# Side chains at the interface of a minibinder and 3-hydroxyisobutyryl-CoA hydrolase

The target is a bacterial 3-hydroxyisobutyryl-CoA hydrolase.

Target sequence: RIPLMTDSTSAAVSAEPAQPDVRAYVANRIGFLELNRPKALNALSVGMIRLMQQALDAWRDDPEVVAIVVHSPHPRAFCAGGDVRFFHDAWQRGDRDAVDTFFIEEYTLNHAIFTYPKPYIALMHGVVMGGGMGISQAARHTGGLRVVTDSTKMAMPETRIGLFPDVGMSWFLARTPGAIGRYLAVTGATLDAAGALYAQLADVYLPDA

Starting minibinder, 66 residues: MILVSDETFEELKKKVREKFEAKGIPVSDEYVEKLAEFIANHRVSKTLEGKNAALQKFLALDAKEI

Co-folded model of the target and the binder:
Amino acid sequence: RIPLMTDSTSAAVSAEPAQPDVRAYVANRIGFLELNRPKALNALSVGMIRLMQQALDAWRDDPEVVAIVVHSPHPRAFCAGGDVRFFHDAWQRGDRDAVDTFFIEEYTLNHAIFTYPKPYIALMHGVVMGGGMGISQAARHTGGLRVVTDSTKMAMPETRIGLFPDVGMSWFLARTPGAIGRYLAVTGATLDAAGALYAQLADVYLPDA
Amino acid sequence: MILVSDETFEELKKKVREKFEAKGIPVSDEYVEKLAEFIANHRVSKTLEGKNAALQKFLALDAKEI
């Protein structure tokens, strides 16, 4: 049985509990992973990674789930990457364990996606950056379907925390034609949908109507 | 309603079916079509309300009846 996201405990100020940063639910035999941190353009936190991992683990052997869809209701963003403020703050206080935990759990999640026994469908409209490429690209060789649109902007952007380029880059370097993944990580170049298709970072292009 | 060209939609359905076939998961043609329709409609919606509407249309289906 999957432990569902539960409401927080009651507080002195009665308020409707916040929705989780990833909403995981099953409908019509699809395990939906809805990215739901809109103010941060769905930047990945450890909490979001754990929610995705928990859902994927539960659905792996669930006969009612035949495929996974990861999507965002945000009109302009799929996922803007890792939580830059978290990395900056952890680095400033010297908390290497917090940073290591994030990357270990992110790699674990991406490996679970890479080996997933069911189709994994990523709807990548708008901004797809850094870790957002990780959770969309991990399944590219094992039954993933990566959908891009006219609004798609993919990059491994240059960041002010340049401290962590190797983690995101090393995973993608093994999976792109030639040195394109490395080029993106080093230069921060932005790809549109056509570029993503050429670089084998997408499987399907759906133009605007 | 499908908001892409017929050629684009047929290619999307083909790719969706291929992913299920690669994993050995049997699905009906009608299920593939409805999932492809959701994927296509989700991408054209420029608002939160539109993306939710595409999702709600898919959620209203009964996969076992399709």

All structures and binding effects described here are predicted by computation, and none is measured in a laboratory.

## The binder's ends and third helix

The starting design is the first template, the best design so far, on which each candidate is built and against which it is judged. The first change is Leu3Ile, in the binder's opening loop, where leucine rests against target Ala209. The candidate scores about level with the template. Ile3 keeps that contact, as one might expect of a similarly sized hydrophobic side chain, although binder Ala63 loses its backbone hydrogen bond to target Asn28.

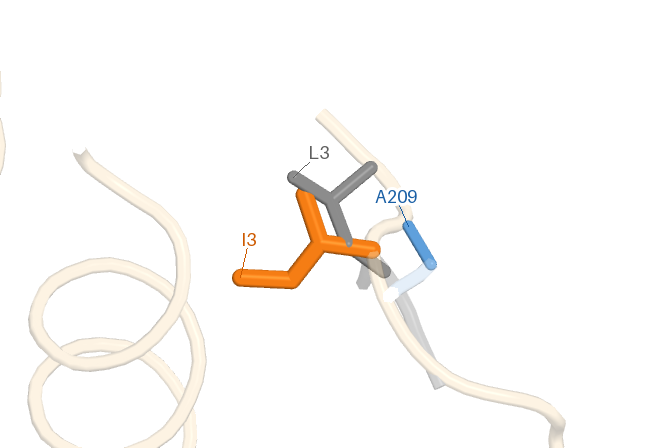
Leu3Ile beside target Ala209, with the old side chain in gray, the new one in orange and the target in blue. The close-ups each come from a single predicted structure, whose polar contacts are dashed; the text counts only contacts that most of the models share.

Phe58Ala removes a ring from helix 3. The phenylalanine lies against target Asn28, Ile30 and Phe32, and its backbone hydrogen-bonds to Asn28. Predicted affinity is essentially unchanged. Ala58 has no lasting contact with the target, while binder Ile66 now meets target Arg29. Either that contact compensates or the ring contributes less than its position suggests.

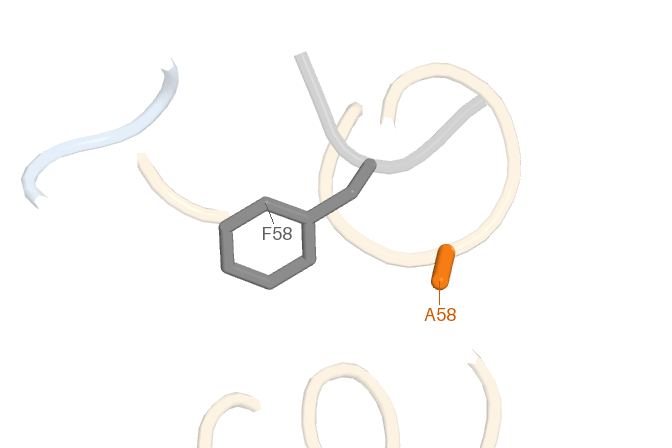
Phe58Ala, with the old binder laid onto the new pose and no target residue near enough to draw.

Lys64Asn replaces a charged residue in the binder's tail that has no regular partner on the target. The modelled interface neither improves nor deteriorates. Asn64 is likewise unengaged, which probably explains why its charge matters little. Nearby, binder Ile66 comes to rest on target Asn28.

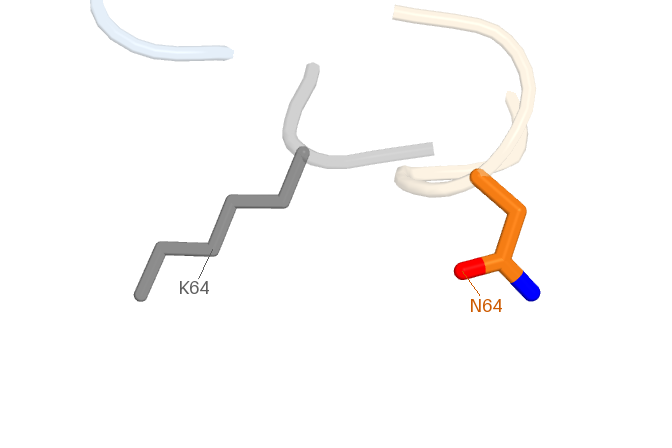
Lys64Asn, with the old binder superimposed on the new pose and no target residue in drawing range.

Leu61Val shortens a tail residue whose backbone hydrogen-bonds to target Asn28. This candidate scores much like the template. Val61 only grazes Asn28, binder Ala63 loses its own bond to that residue, and binder Ile66 reaches target Arg29. The tail appears to have several arrangements of similar merit. None of the changes so far is kept.

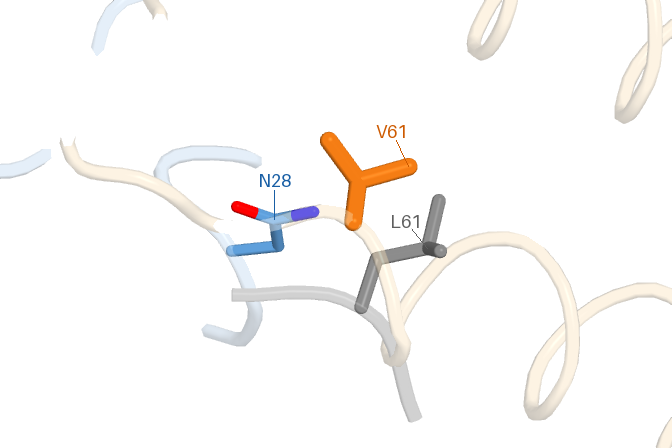
Leu61Val next to target Asn28.

## Helix 2 and the target's strands

Arg43Tyr puts an aromatic ring near the end of helix 2. The arginine lies along target Thr149, Leu206, Pro207 and Asp208, with a hydrogen bond to the backbone of Pro207. Predicted affinity decreases, and the template stays.

Tyr43 is nevertheless well surrounded. It contacts target Leu123 through His125, Val147 through Thr149, and Leu206, and hydrogen-bonds to target Thr152 and the backbones of Met124, His125, Val147 and Thr149. Meanwhile, binder Ile39 loses target Val147, and binder His42 loses target Leu123. The ring may gain its place by crowding out its neighbours, so a residue's own contacts can be a poor guide to its worth.

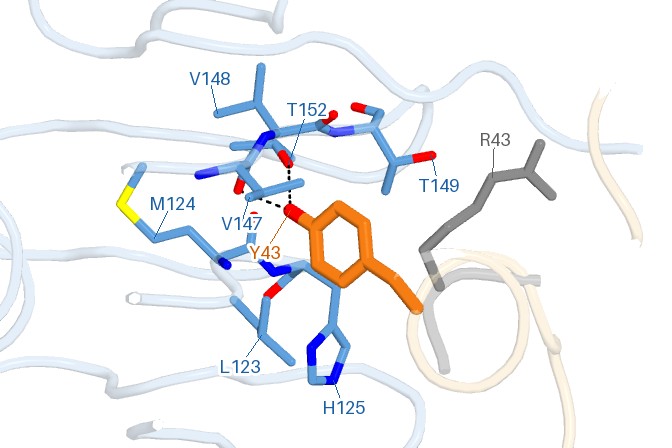
Arg43Tyr among target Leu123, Met124, His125, Val147, Val148, Thr149 and Thr152.

Leu35Phe enlarges a helix 2 side chain that sits against target Ile30. The candidate scores below the template and is set aside. Phe35 keeps Ile30 and extends to target Val69 and Ile121, but binder Tyr31 shifts from target Val66 to Ile30, and binder Lys19 leaves target Pro119. Hydrophobic chemistry suits these strands, so the likely difficulty is the ring's bulk and shape.

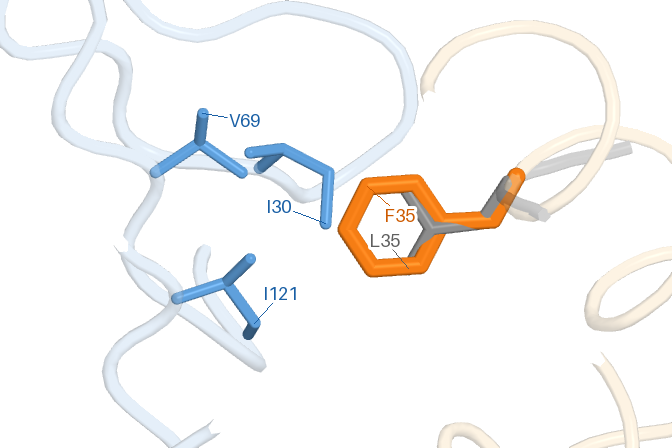
Leu35Phe with target Ile30, Val69 and Ile121.

## The end of helix 3 and the opening loop

Ala60Leu adds hydrophobic bulk at the end of helix 3, where alanine just brushes target Asn28. No appreciable effect on affinity is expected. Leu60 finds no consistent partner, and binder Ala63 loses hold of Asn28. A larger hydrophobic group generally helps when it can be buried, and this one apparently is not.

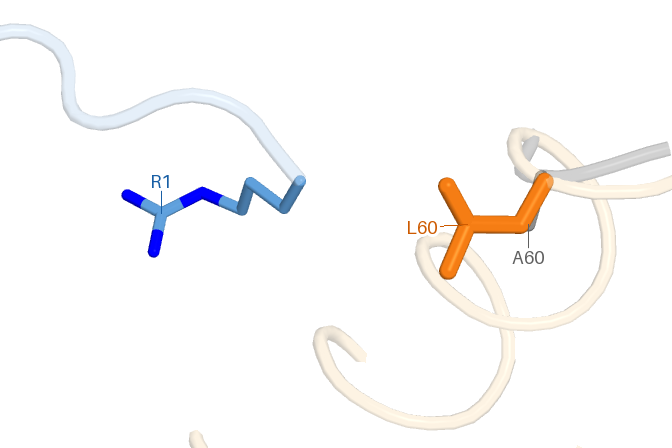
Ala60Leu, shown with target Arg1.

Ala60Gln gives the same lightly contacting position a long polar side chain. The candidate scores on a par with the template. Gln60 does not settle against the target, and the bond from binder Ala63 to target Asn28 disappears. Since leucine and glutamine fare alike, position 60 probably faces mostly solvent.

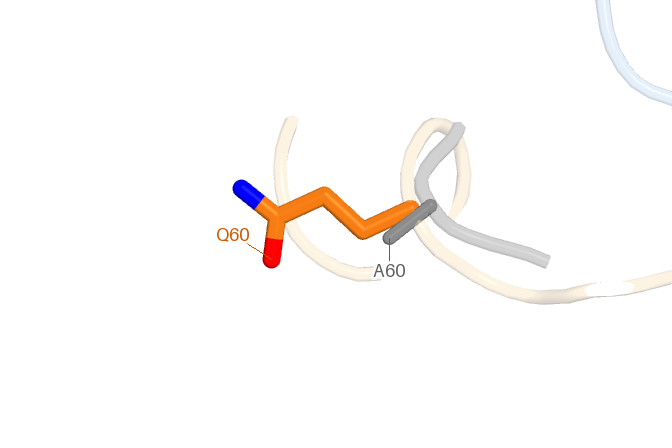
Ala60Gln, with no target residue close enough to appear.

Leu3Lys introduces a positive charge where the binder's leucine meets target Ala209. Predicted affinity holds steady, and the starting design remains the template. Lys3 still touches Ala209, perhaps through the hydrocarbon part of its side chain. Binder His42 gains a hydrogen bond to the backbone of target Ser72, while binder Leu61 and Ala63 lose theirs to target Asn28. Position 3 seems undemanding.

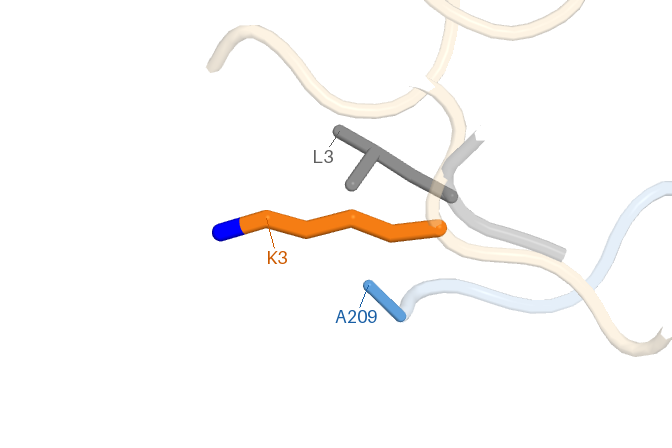
Leu3Lys beside target Ala209.

## Helices 2 and 3 around target Phe32 and Leu123

His42Asn and Phe58Val arrive together. In helix 2, His42 hydrogen-bonds to target His71 and leans on Leu123, while in helix 3, Phe58 covers target Asn28, Ile30 and Phe32. The pair scores about the same as the template and is not retained. Asn42 keeps Leu123 without the hydrogen bond, and Val58 makes no persistent contact. This agrees with the alanine result in suggesting that the ring at 58 is dispensable.

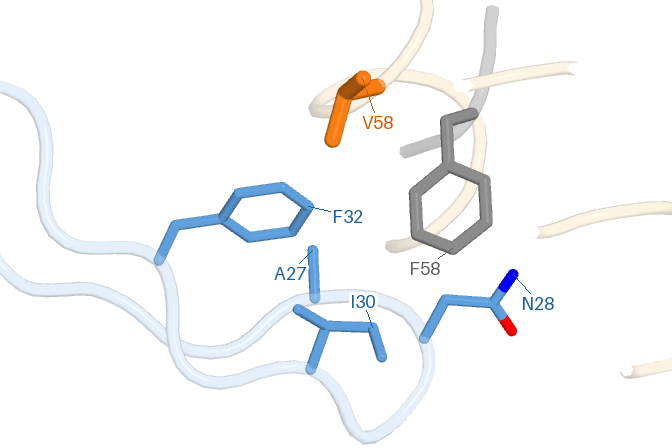
Phe58Val near target Ala27, Asn28, Ile30 and Phe32.

The next candidate combines Phe38Arg in helix 2 with Lys51Glu in helix 3. Phe38 sits against target Phe32 and Leu123, and Lys51 against target Pro73 and His125. It scores far below the template. No reliable bound arrangement emerges, so there are no new contacts to read. Placing a charge on a hydrophobic patch is a plausible cause, although the charge reversal at 51 could also contribute.

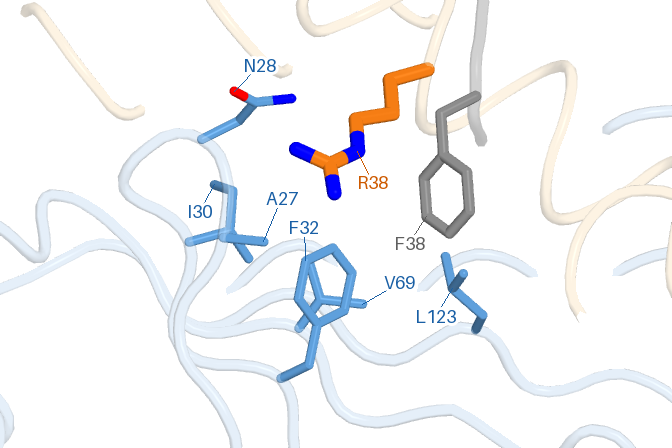
Phe38Arg, with the variant laid onto the earlier pose beside target Ala27, Asn28, Ile30, Phe32, Val69 and Leu123.

Phe38Asp is paired with Asn52Ser, replacing the same ring along with a helix 3 asparagine that only skims target Pro73. Predicted affinity decreases sharply, and the binder cannot be placed with confidence. Aspartate is short and costly to strip of water, making it an unlikely partner for target Phe32 and Leu123. Its effect cannot be separated from that of the serine.

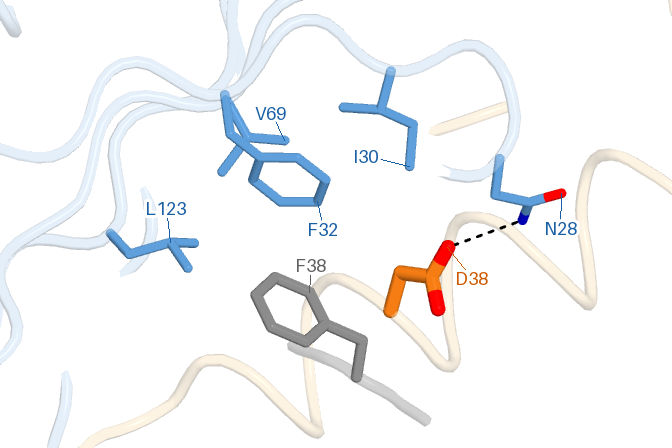
Phe38Asp with target Asn28, Ile30, Phe32, Val69 and Leu123.

Phe38Glu and Arg43Lys both alter helix 2, the first over target Phe32 and Leu123, the second beside target Thr149 and Leu206 through Asp208. Together they are expected to reduce affinity greatly, and the binder's position is again uncertain. Lysine preserves the charge at 43, so suspicion falls on the glutamate, though it is not tested alone. None of the pairs with a charge at 38 is carried forward.

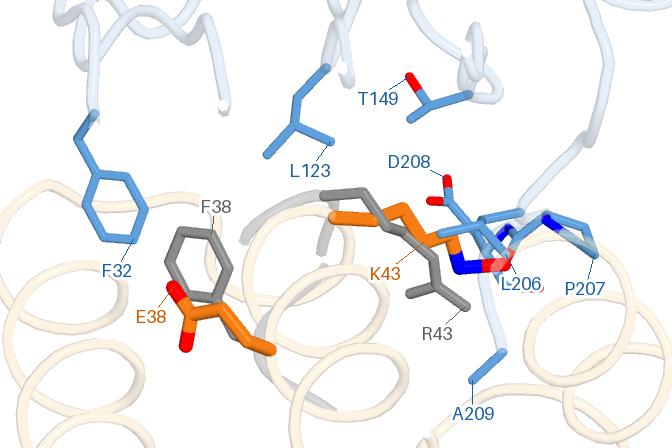
Phe38Glu and Arg43Lys with target Phe32, Leu123, Thr149 and Leu206 through Ala209.

Asn52Gln and Leu59Ile both alter helix 3, where Asn52 lightly touches target Pro73 and Leu59 rests on target Ala27. The modelled interface improves, and this candidate becomes the template. Gln52 makes glancing contact with target Glu34 and Pro73, and Ile59 stays on Ala27. Binder His42 adds a hydrogen bond to the backbone of target Ser72, while binder Leu61 and Ala63 give up their bonds to target Asn28. The helices may sit a little differently, but the contacts offer no clear explanation, and neither change can take the credit alone.

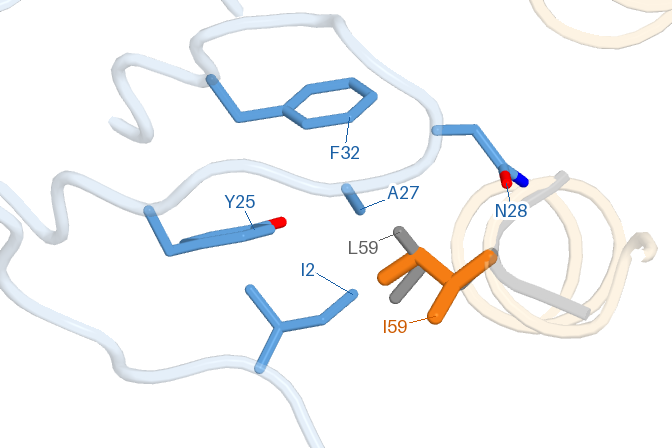
Leu59Ile among target Ile2, Tyr25, Ala27, Asn28 and Phe32.

## The tail and the face of helix 2

On the template carrying Gln52 and Ile59, Leu61Trp enlarges a tail residue that now only brushes target Asn28. Predicted affinity increases, and Trp61 joins the template. The tryptophan itself hardly engages Asn28. Elsewhere, binder Ile25 gains target Pro119, binder Leu55 gains target Tyr25, and binder Ala63 recovers its bond to Asn28. Binder Lys19 and Tyr31 lose target Pro119 and Val66, respectively. The benefit may therefore be indirect, arising from how the binder settles as a whole.

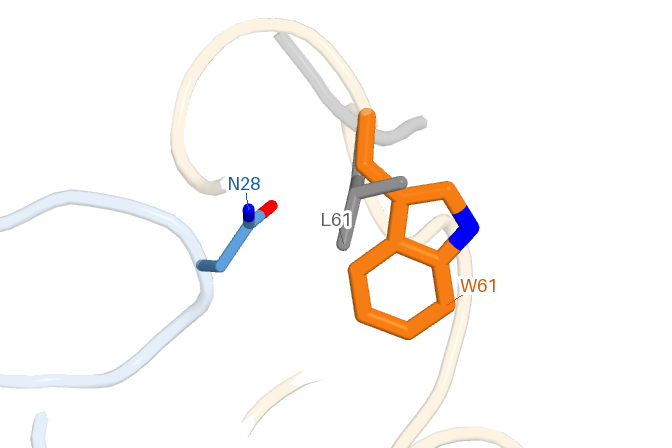
Leu61Trp next to target Asn28.

Phe38His, made alone, exchanges the ring against target Phe32 and Leu123 for a smaller, more polar one. The modelled interface deteriorates severely, leaving no trustworthy placement of the binder, and Phe38 stays. This candidate isolates position 38 as the earlier pairs could not. Histidine's ring nitrogens need hydrogen-bond partners, which those target side chains cannot supply. A need for a large nonpolar group would fit all four replacements tried here.

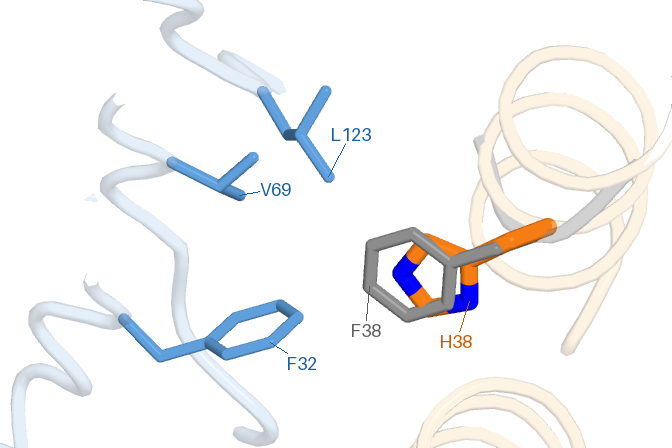
Phe38His, with the variant laid onto the earlier pose beside target Phe32, Val69 and Leu123.

Trp61Tyr swaps one aromatic residue for another in the tail, where tryptophan has only marginal contact with target Asn28. The candidate scores below the template, so Trp61 remains. Tyr61 touches Asn28 just as faintly, and binder Arg43 gains contact with target Pro207. These contacts do not explain the drop. Tryptophan's broader ring system may support the tail's shape better, but that is conjecture.

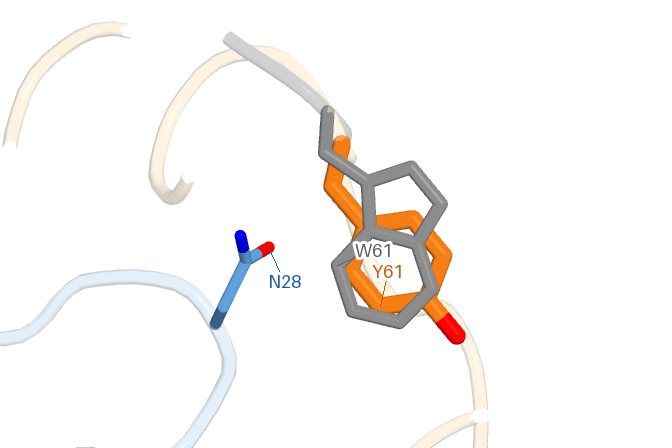
Trp61Tyr beside target Asn28.

Arg43Ser shortens the helix 2 residue that, in this template, lies against target Thr149 and Leu206 and hydrogen-bonds to the backbone of Pro207. The change is expected to enhance affinity and is kept.

Ser43 only skims target Leu123, His125, Val147, Thr149 and Leu206. However, binder Phe38 now reaches target Val69, binder Ile39 reaches target Ile121, and binder Thr8 meets target Leu206. Binder Leu3, His42 and Leu55 lose their respective links to target Ala209, Ser72 and Tyr25. A small residue at 43 probably lets helix 2 sit more snugly on the hydrophobic strands. That reading also fits tyrosine, whose bulk comes with lost contacts along the same helix.

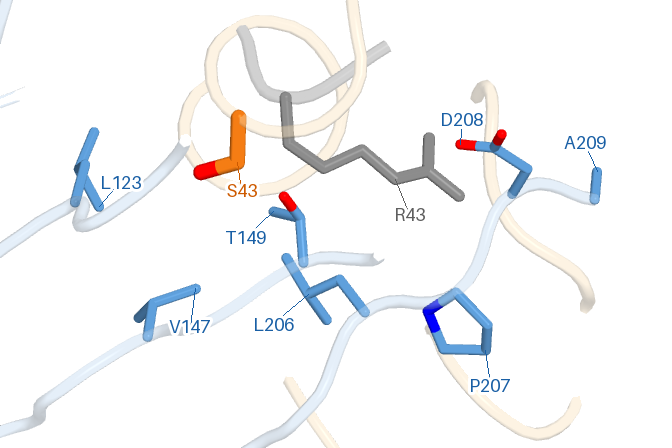
Arg43Ser with target Leu123, Val147, Thr149 and Leu206 through Ala209.

## The whole interface

The best design carries Arg43Ser, Asn52Gln, Leu59Ile and Leu61Trp. It scores far above the starting design, and its interface is predicted with confidence.

Final sequence: MILVSDETFEELKKKVREKFEAKGIPVSDEYVEKLAEFIANHSVSKTLEGKQAALQKFIAWDAKEI

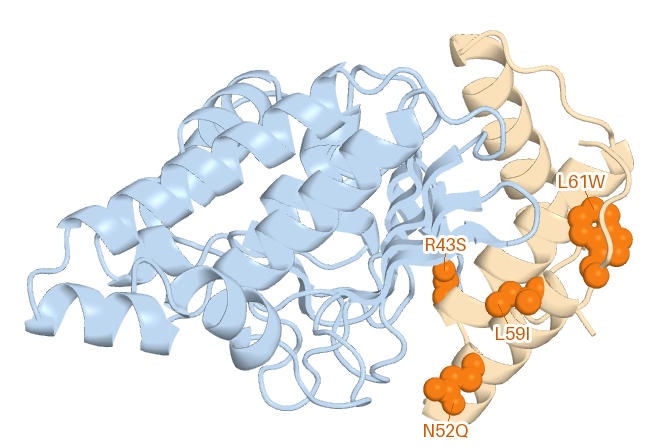
The final complex, with the target in pale blue, the binder in pale orange and the side chains that differ from the start as orange spheres.

The predictions favor a hydrophobic face of helix 2 laid across the target's strands. Binder Phe38 meets target Phe32, Val69 and Leu123, and is the most sensitive position tested. Beside it, binder Ile39 covers target Ile121, Leu123 and Val147, and binder Leu35 covers target Ile30.

Other contacts surround this centre, although no candidate tests them individually. Binder Leu12 lies on target Leu206, and binder Phe20 on target Val66, Ala67 and Pro119. Binder Lys19 and Lys23 hydrogen-bond to the backbone of target loops, and binder Lys46 forms a salt bridge with target Asp208. Helix 3 brings Leu48 and Lys51 to target Pro73, Leu55 to target Phe32, and Ile59 to target Tyr25 and Ala27.

For this target, the predictions favor a binder with a large nonpolar ring at 38, leucine at 35, a small side chain at 43, tryptophan at 61, and Gln52 together with Ile59. Binder positions 3, 42, 58, 60 and 64 tolerate the alternatives tried. The predictions argue against charged or polar residues at 38, against tyrosine in place of Trp61, and against bulky rings at 35 or 43, even when those rings add contacts of their own.